# Nanobody designs against molybdopterin converting factor 2

The target is molybdopterin converting factor 2 (subunit 1) from Legionellaceae.

Target sequence: MYEYQLIEFSSERKEIQLVSNKSNLQQILAEFYKEKYEQLFDEEGCSKGYISVFINSKQMTSTKDITLRSNDEICIVASISGG

Starting nanobody, numbered sequentially: QVQLQESGGGLVQAGGSLRLSCAASGITSDILVVAWYRQTPGKQRERIAIIFVDGNTEYVDSVKGRFTISRDDAKNTMYLQMNSLIPEDTAVYYCNLDVFINRRTRQFWGRGTQVTVSS

The predicted pose of the binder on its target:
Amino acid sequence: MYEYQLIEFSSERKEIQLVSNKSNLQQILAEFYKEKYEQLFDEEGCSKGYISVFINSKQMTSTKDITLRSNDEICIVASISGG
Amino acid sequence: QVQLQESGGGLVQAGGSLRLSCAASGITSDILVVAWYRQTPGKQRERIAIIFVDGNTEYVDSVKGRFTISRDDAKNTMYLQMNSLIPEDTAVYYCNLDVFINRRTRQFWGRGTQVTVSS
């Protein structure tokens, strides 16, 4: 089992420890978000709307073909325009 | 080391305005999120305004249309313009940063500045 730290900036700041047997980023995010995954990402792993993904502080343009290691940090910034 | 210093708080009459500033020193890395929180005694801090890394802003309903968050990256300073103040705005106001340091997200807080709105 791998452990990841997820930090999500949305309506509030959430810090969540993820435990998974997956190391592929798309699989990890699909496992965490479940039905909501398709609301956040398209079929190519690109984020929809104002969603930014950072892995260990490095911004990703797509979640496709990214492999994580245990203790990696996943940072999701999900802003909603019109504040 | 990162340090945050708030200023601009004080006593103001209802309907008045204040401009809070937050000067950041020791920032050598990318700023991910800038936010203002407020807290009344015995309650949890509440995030009232935020600027995300993409520049978009959000506000809680109780301040929307009255408060404006902004930042000046050249001065490493964040602002909160507070207009049409009401007694319910009385609180300690804190600025907050999330910064990437050593490939990790690190959260920093200012010491807080008191805002008191009298009727």

All structures and binding outcomes here are computed predictions, not experimental measurements.

## CDR3 and CDR1 contacts

The first design is F100V/R104L. Binder F100 packs against target F54 and S57, while binder R104 hydrogen-bonds to the target N71 backbone and rests on E73. The edits are predicted to destabilize the complex severely, leaving no reliable pose. Valine probably covers too little surface, and leucine cannot make the hydrogen bond.

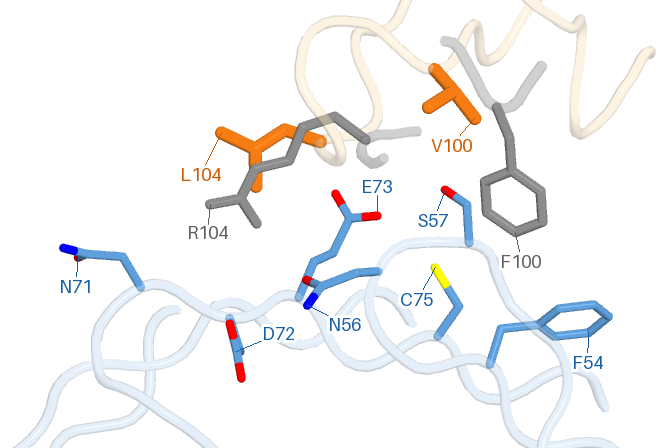
F100V/R104L near target F54, S57, N71 and E73, with old side chains gray, new ones orange and target residues blue. These views use one predicted model apiece and draw its polar contacts as dashes; some don't hold up in repeat predictions, and the text doesn't count them.

In L32S/D98T, the original binder L32 touches target F9 and F54, and binder D98 touches F9 and forms a salt bridge with R13. Strong destabilization is predicted, and the binder cannot be placed confidently. Losing either the hydrophobic side chain or the charge could be responsible.

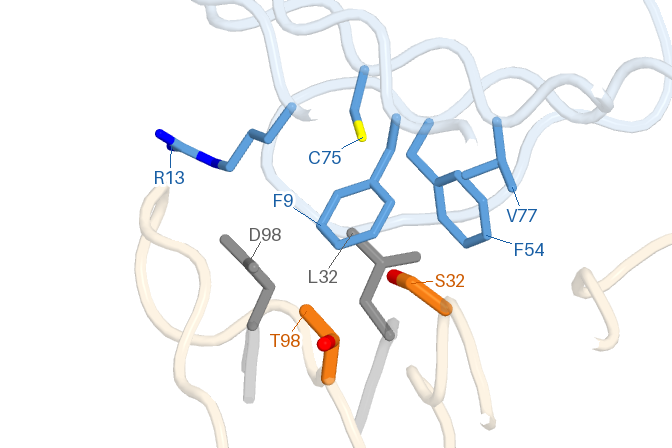
L32S/D98T beside target F9, R13 and F54.

R103Y/R104D replaces the binder arginines that contact target N56 (R103) and N71 and E73 (R104). This pair is predicted to destabilize the complex greatly, with no dependable pose. An aspartate near target E73 may be repelled.

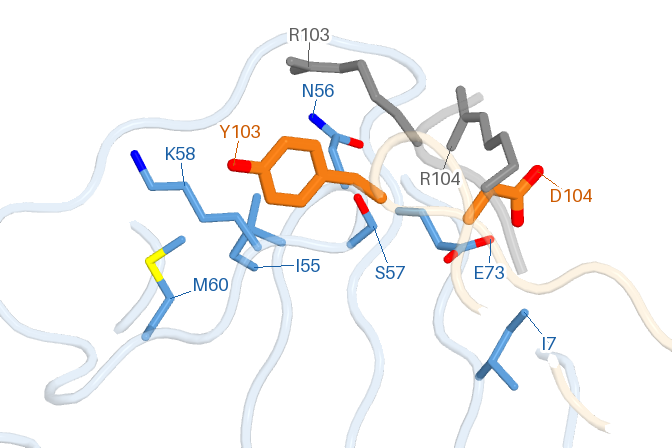
R103Y/R104D overlaid on the earlier pose, near target N56 and E73.

F100M/R103N changes the binder residues lying against target F54, S57 and N56. The design is predicted to destabilize the complex, so the starting sequence remains the current lead. Binder N103 still meets target N56, but M100 keeps only S57, suggesting that a ring reaches target F54 better. Binder N56 also loses its hydrogen bond to target S79.

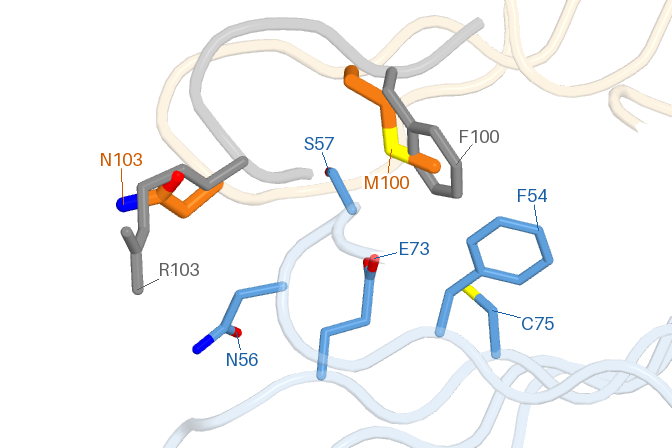
F100M/R103N with target F54, N56 and S57.

## CDR2 and the strand around target E73

N56Y/Y59W alters binder N56, which hydrogen-bonds to target S79, and binder Y59, which has no consistent target contact. The prediction is a destabilized complex. Y56 merely packs against S79, binder F52 loses touch with that serine, and W59 stays out of contact. Tyrosine may be too bulky to reproduce the asparagine's bond.

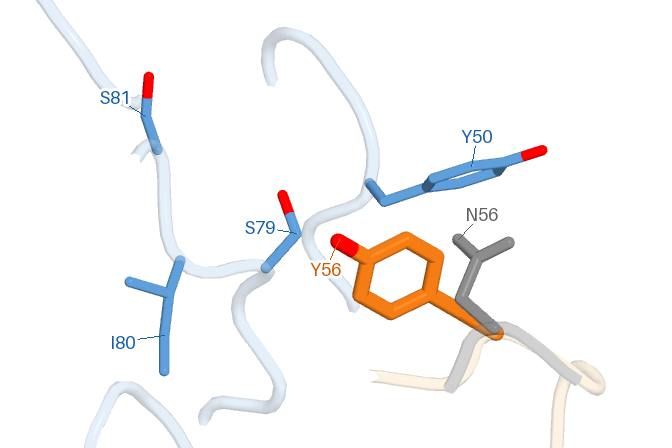
N56Y beside target S79 and I80.

In T57V/T105V, binder T57 has no lasting target contact, whereas T105 touches target I7 and hydrogen-bonds to E73 through both backbone and side chain. These edits are predicted to stabilize the complex, and both enter the current lead. V105 keeps the backbone bond and packs against target I7, E73 and C75, while binder R104 gains a hydrogen bond to target N56. A methyl probably suits this partly nonpolar site better than a hydroxyl, although V57, still out of contact, could contribute indirectly.

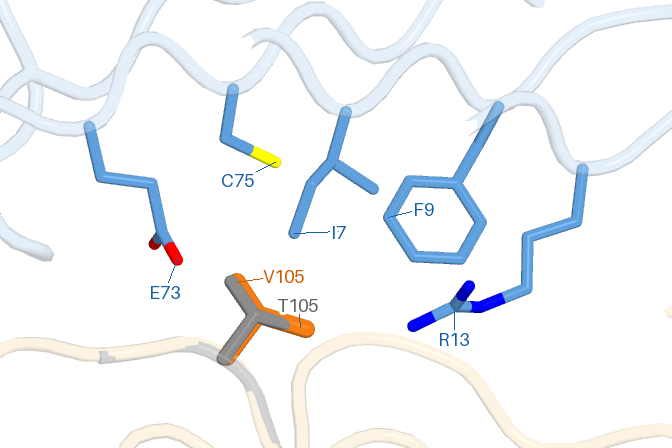
T105V among target I7, E73 and C75.

E58Q edits a binder glutamate that lies against target S79 and I80 and hydrogen-bonds to the I80 backbone. On its own, it is predicted to stabilize the complex and is carried forward. Q58 bonds to the S79 backbone instead, and binder L32 gains contact with target C75. A neutral amide, which can donate as well as accept hydrogen bonds, may fit this loop better than a carboxylate.

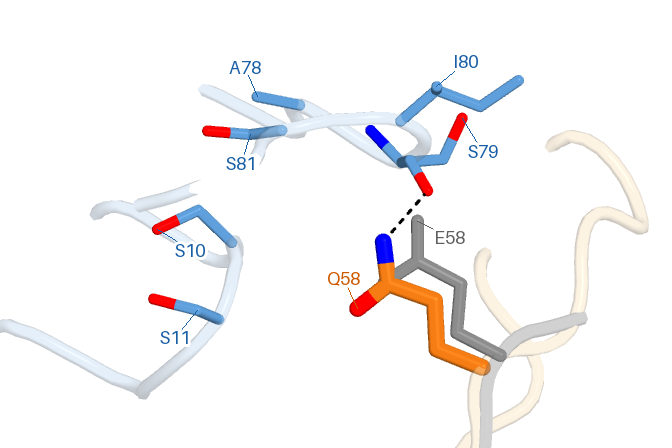
E58Q next to target S79 and I80.

F52I/V105K replaces binder F52, which packs on target F9, V77 and S79, and binder V105, which sits against I7, E73 and C75. A large destabilization is predicted, and no trustworthy pose emerges. Isoleucine may not span the ring's site, and lysine brings a charge close to nonpolar side chains.

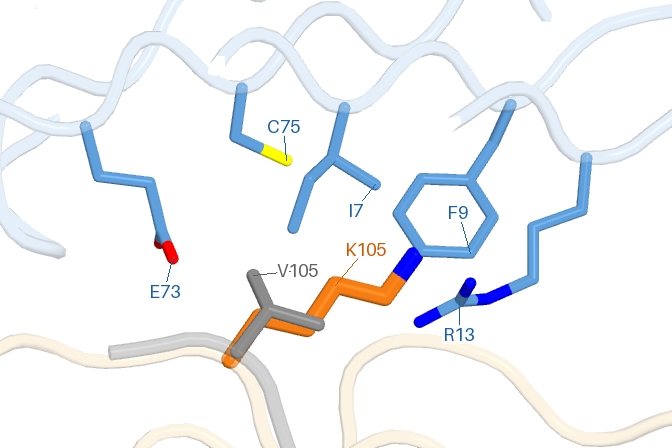
V105K overlaid on the earlier pose, near target I7, E73 and C75.

D98L/V105I changes the binder aspartate paired with target R13, along with the valine beside target I7 and C75. The edits are predicted to destabilize the complex sharply, leaving the pose uncertain. Leucine cannot form the salt bridge, which may matter more than the extra bulk at 105.

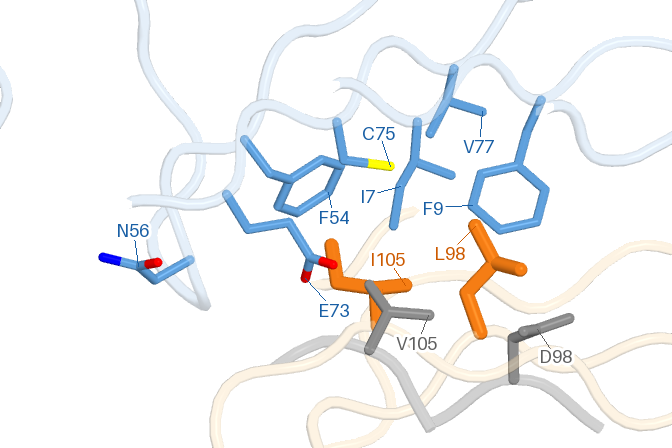
D98L/V105I with target I7, F9, E73 and C75.

V33I/V105T enlarges binder V33, which touches target F9, and restores the threonine facing target I7 and E73. This design is predicted to destabilize the complex relative to the current lead. I33 still touches F9. T105 regains its side-chain bond to E73 but lacks the C75 contact, and binder R104 loses its bond to target N56. This fits a preference for valine at 105, though I33 may share the cost.

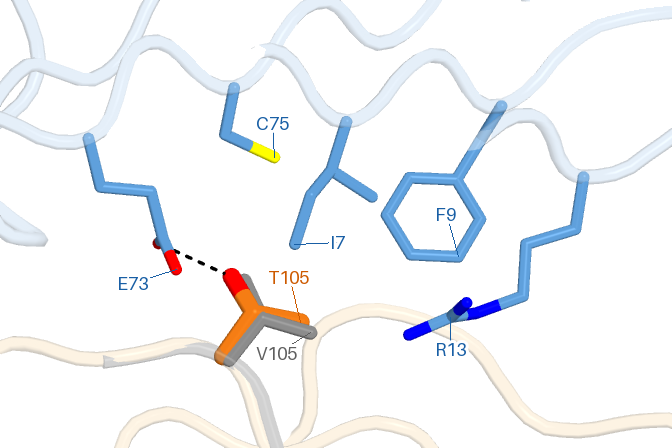
V105T beside target I7, F9, E73 and C75.

## The patch around target F9, F54 and V77

L32H/F100R targets binder L32, now touching target F9, F54, C75 and V77, and binder F100, touching F54, S57 and C75. The complex is predicted to be heavily destabilized, with no credible pose. Polar or charged groups probably fit this hydrophobic patch poorly.

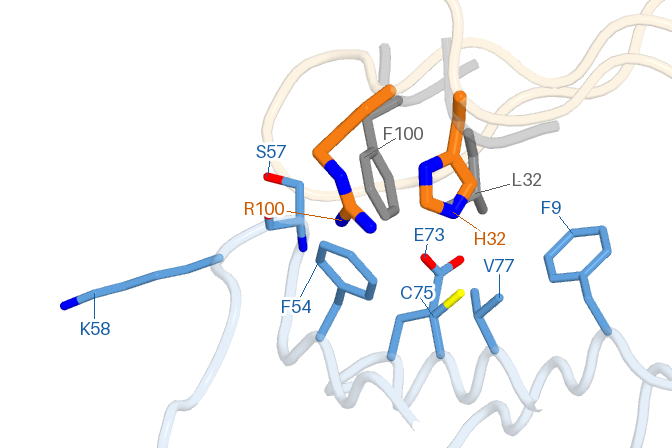
L32H/F100R overlaid on the earlier pose, near target F9, F54, C75 and V77.

F52P/D98N replaces the binder ring over target F9 and V77 and the binder partner of target R13. Marked destabilization is predicted, and the binding mode is unresolved. Proline may distort the binder's backbone, while asparagine keeps roughly the shape of aspartate without its charge.

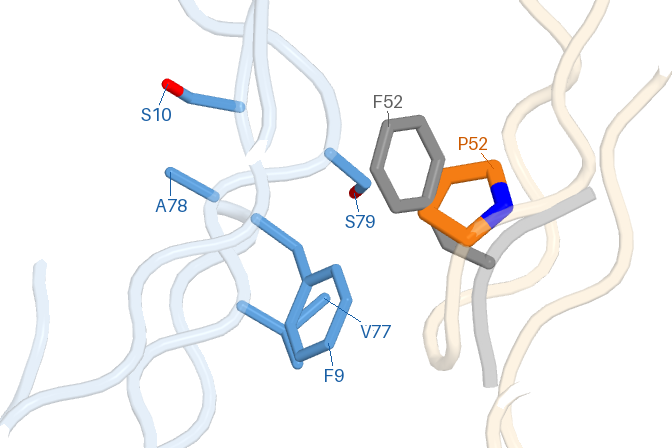
F52P overlaid on the earlier pose, near target F9, V77 and S79.

F52W/R103S enlarges that same ring and shortens the binder arginine on target N56. Together they are predicted to destabilize the complex substantially. S103 retains its contact, but W52 loses target F9, keeping V77 and S79. Binder L32 and V53 lose target C75 and V77, respectively, and binder R104 loses its bond to target N56. The larger ring may displace its neighbors.

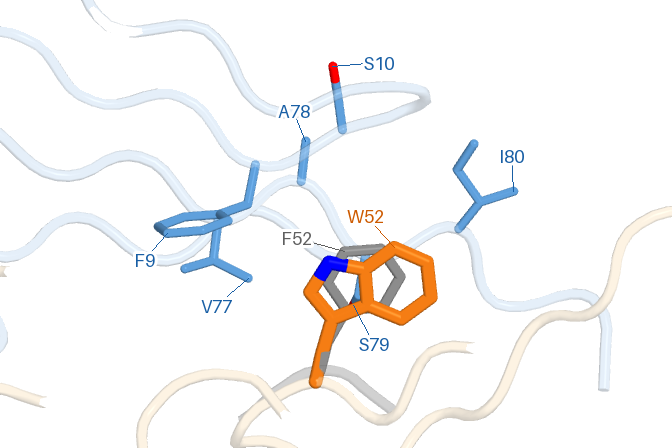
F52W with target F9, V77 and S79.

In L32I/V53F, binder L32 starts against target F9, F54, C75 and V77, and binder V53 against F54 and V77. The pair is predicted to stabilize the complex and joins the current lead. I32 keeps only F9, while F53 covers F54 and V77 and extends to target S52. The new ring may compensate for the packing lost at 32, but neither edit is tested alone.

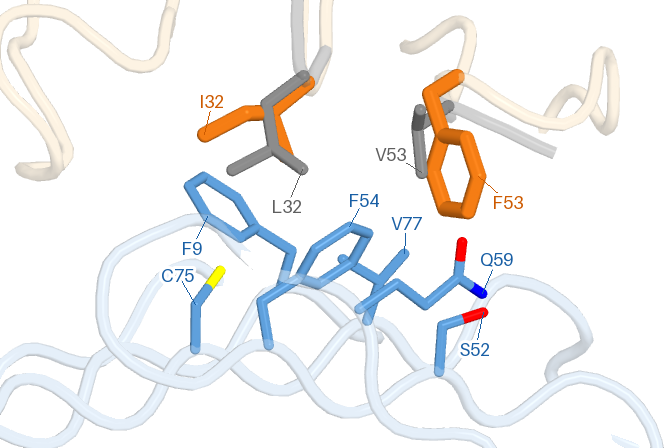
L32I/V53F with target F9, S52, F54 and V77.

D54Q/D98T neutralizes binder D54, which hydrogen-bonds to target S79, and binder D98, which pairs with target R13. A strongly destabilized complex is predicted. Q54 bonds to target S52 instead, and T98 touches F9 without the salt bridge. Binder N56 and Q58 also lose contacts with the target's S79–I80 loop, so both polar anchors appear weakened.

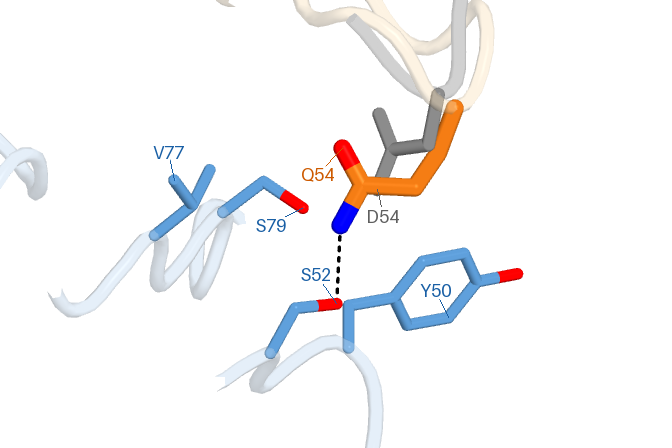
D54Q near target S52 and S79.

F53I/D98P replaces the binder ring on target S52, F54 and V77 and, again, the partner of target R13. The edits are predicted to destabilize the complex drastically, and no convincing pose remains. Reduced packing, the missing charge or backbone strain from proline could each contribute.

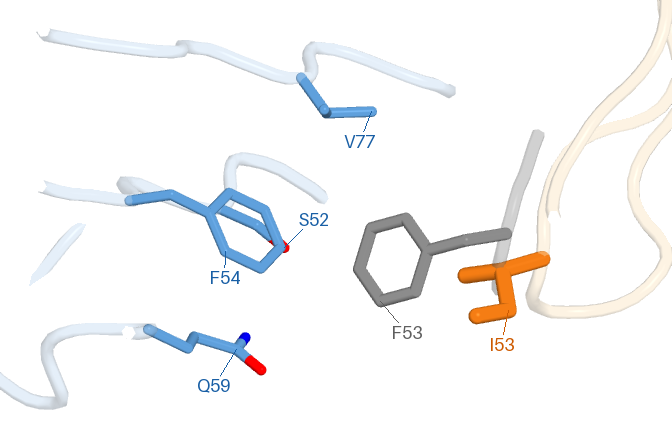
F53I overlaid on the earlier pose, near target S52, F54 and V77.

## The resulting complex

The best design overall carries L32I/V53F/T57V/E58Q/T105V. It is predicted to form a far more stable complex than the starting nanobody, with a confidently modelled interface.

Final sequence: QVQLQESGGGLVQAGGSLRLSCAASGITSDIIVVAWYRQTPGKQRERIAIIFFDGNVQYVDSVKGRFTISRDDAKNTMYLQMNSLIPEDTAVYYCNLDVFINRRVRQFWGRGTQVTVSS

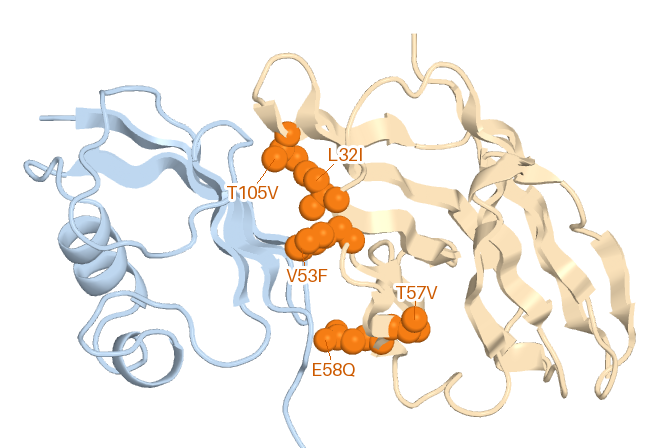
The whole final complex, with the target pale blue, the binder pale orange and side chains that differ from the start as orange spheres.

## What this target wants

The predictions favor hydrophobic coverage of target F9, F54, C75 and V77, supplied by phenylalanines at binder 52, 53 and 100 and aliphatic residues at 32 and 33. At binder 105, they favor valine, which packs near target I7 and C75 while its backbone bonds to E73.

Around this patch, they favor an aspartate at binder 98 facing target R13, and D54, N56 and a neutral Q58 bonding to target S79. Arginines stay at binder 103 and 104, near target N56, N71 and E73. Framework R47, never edited, bonds to the backbone of target S10 and S11.

The predictions argue against removing the charge at binder 98, resizing the ring at 52, dropping the ring at 100, and placing polar groups on the hydrophobic patch. Because these edits come in pairs, each individual preference remains an inference.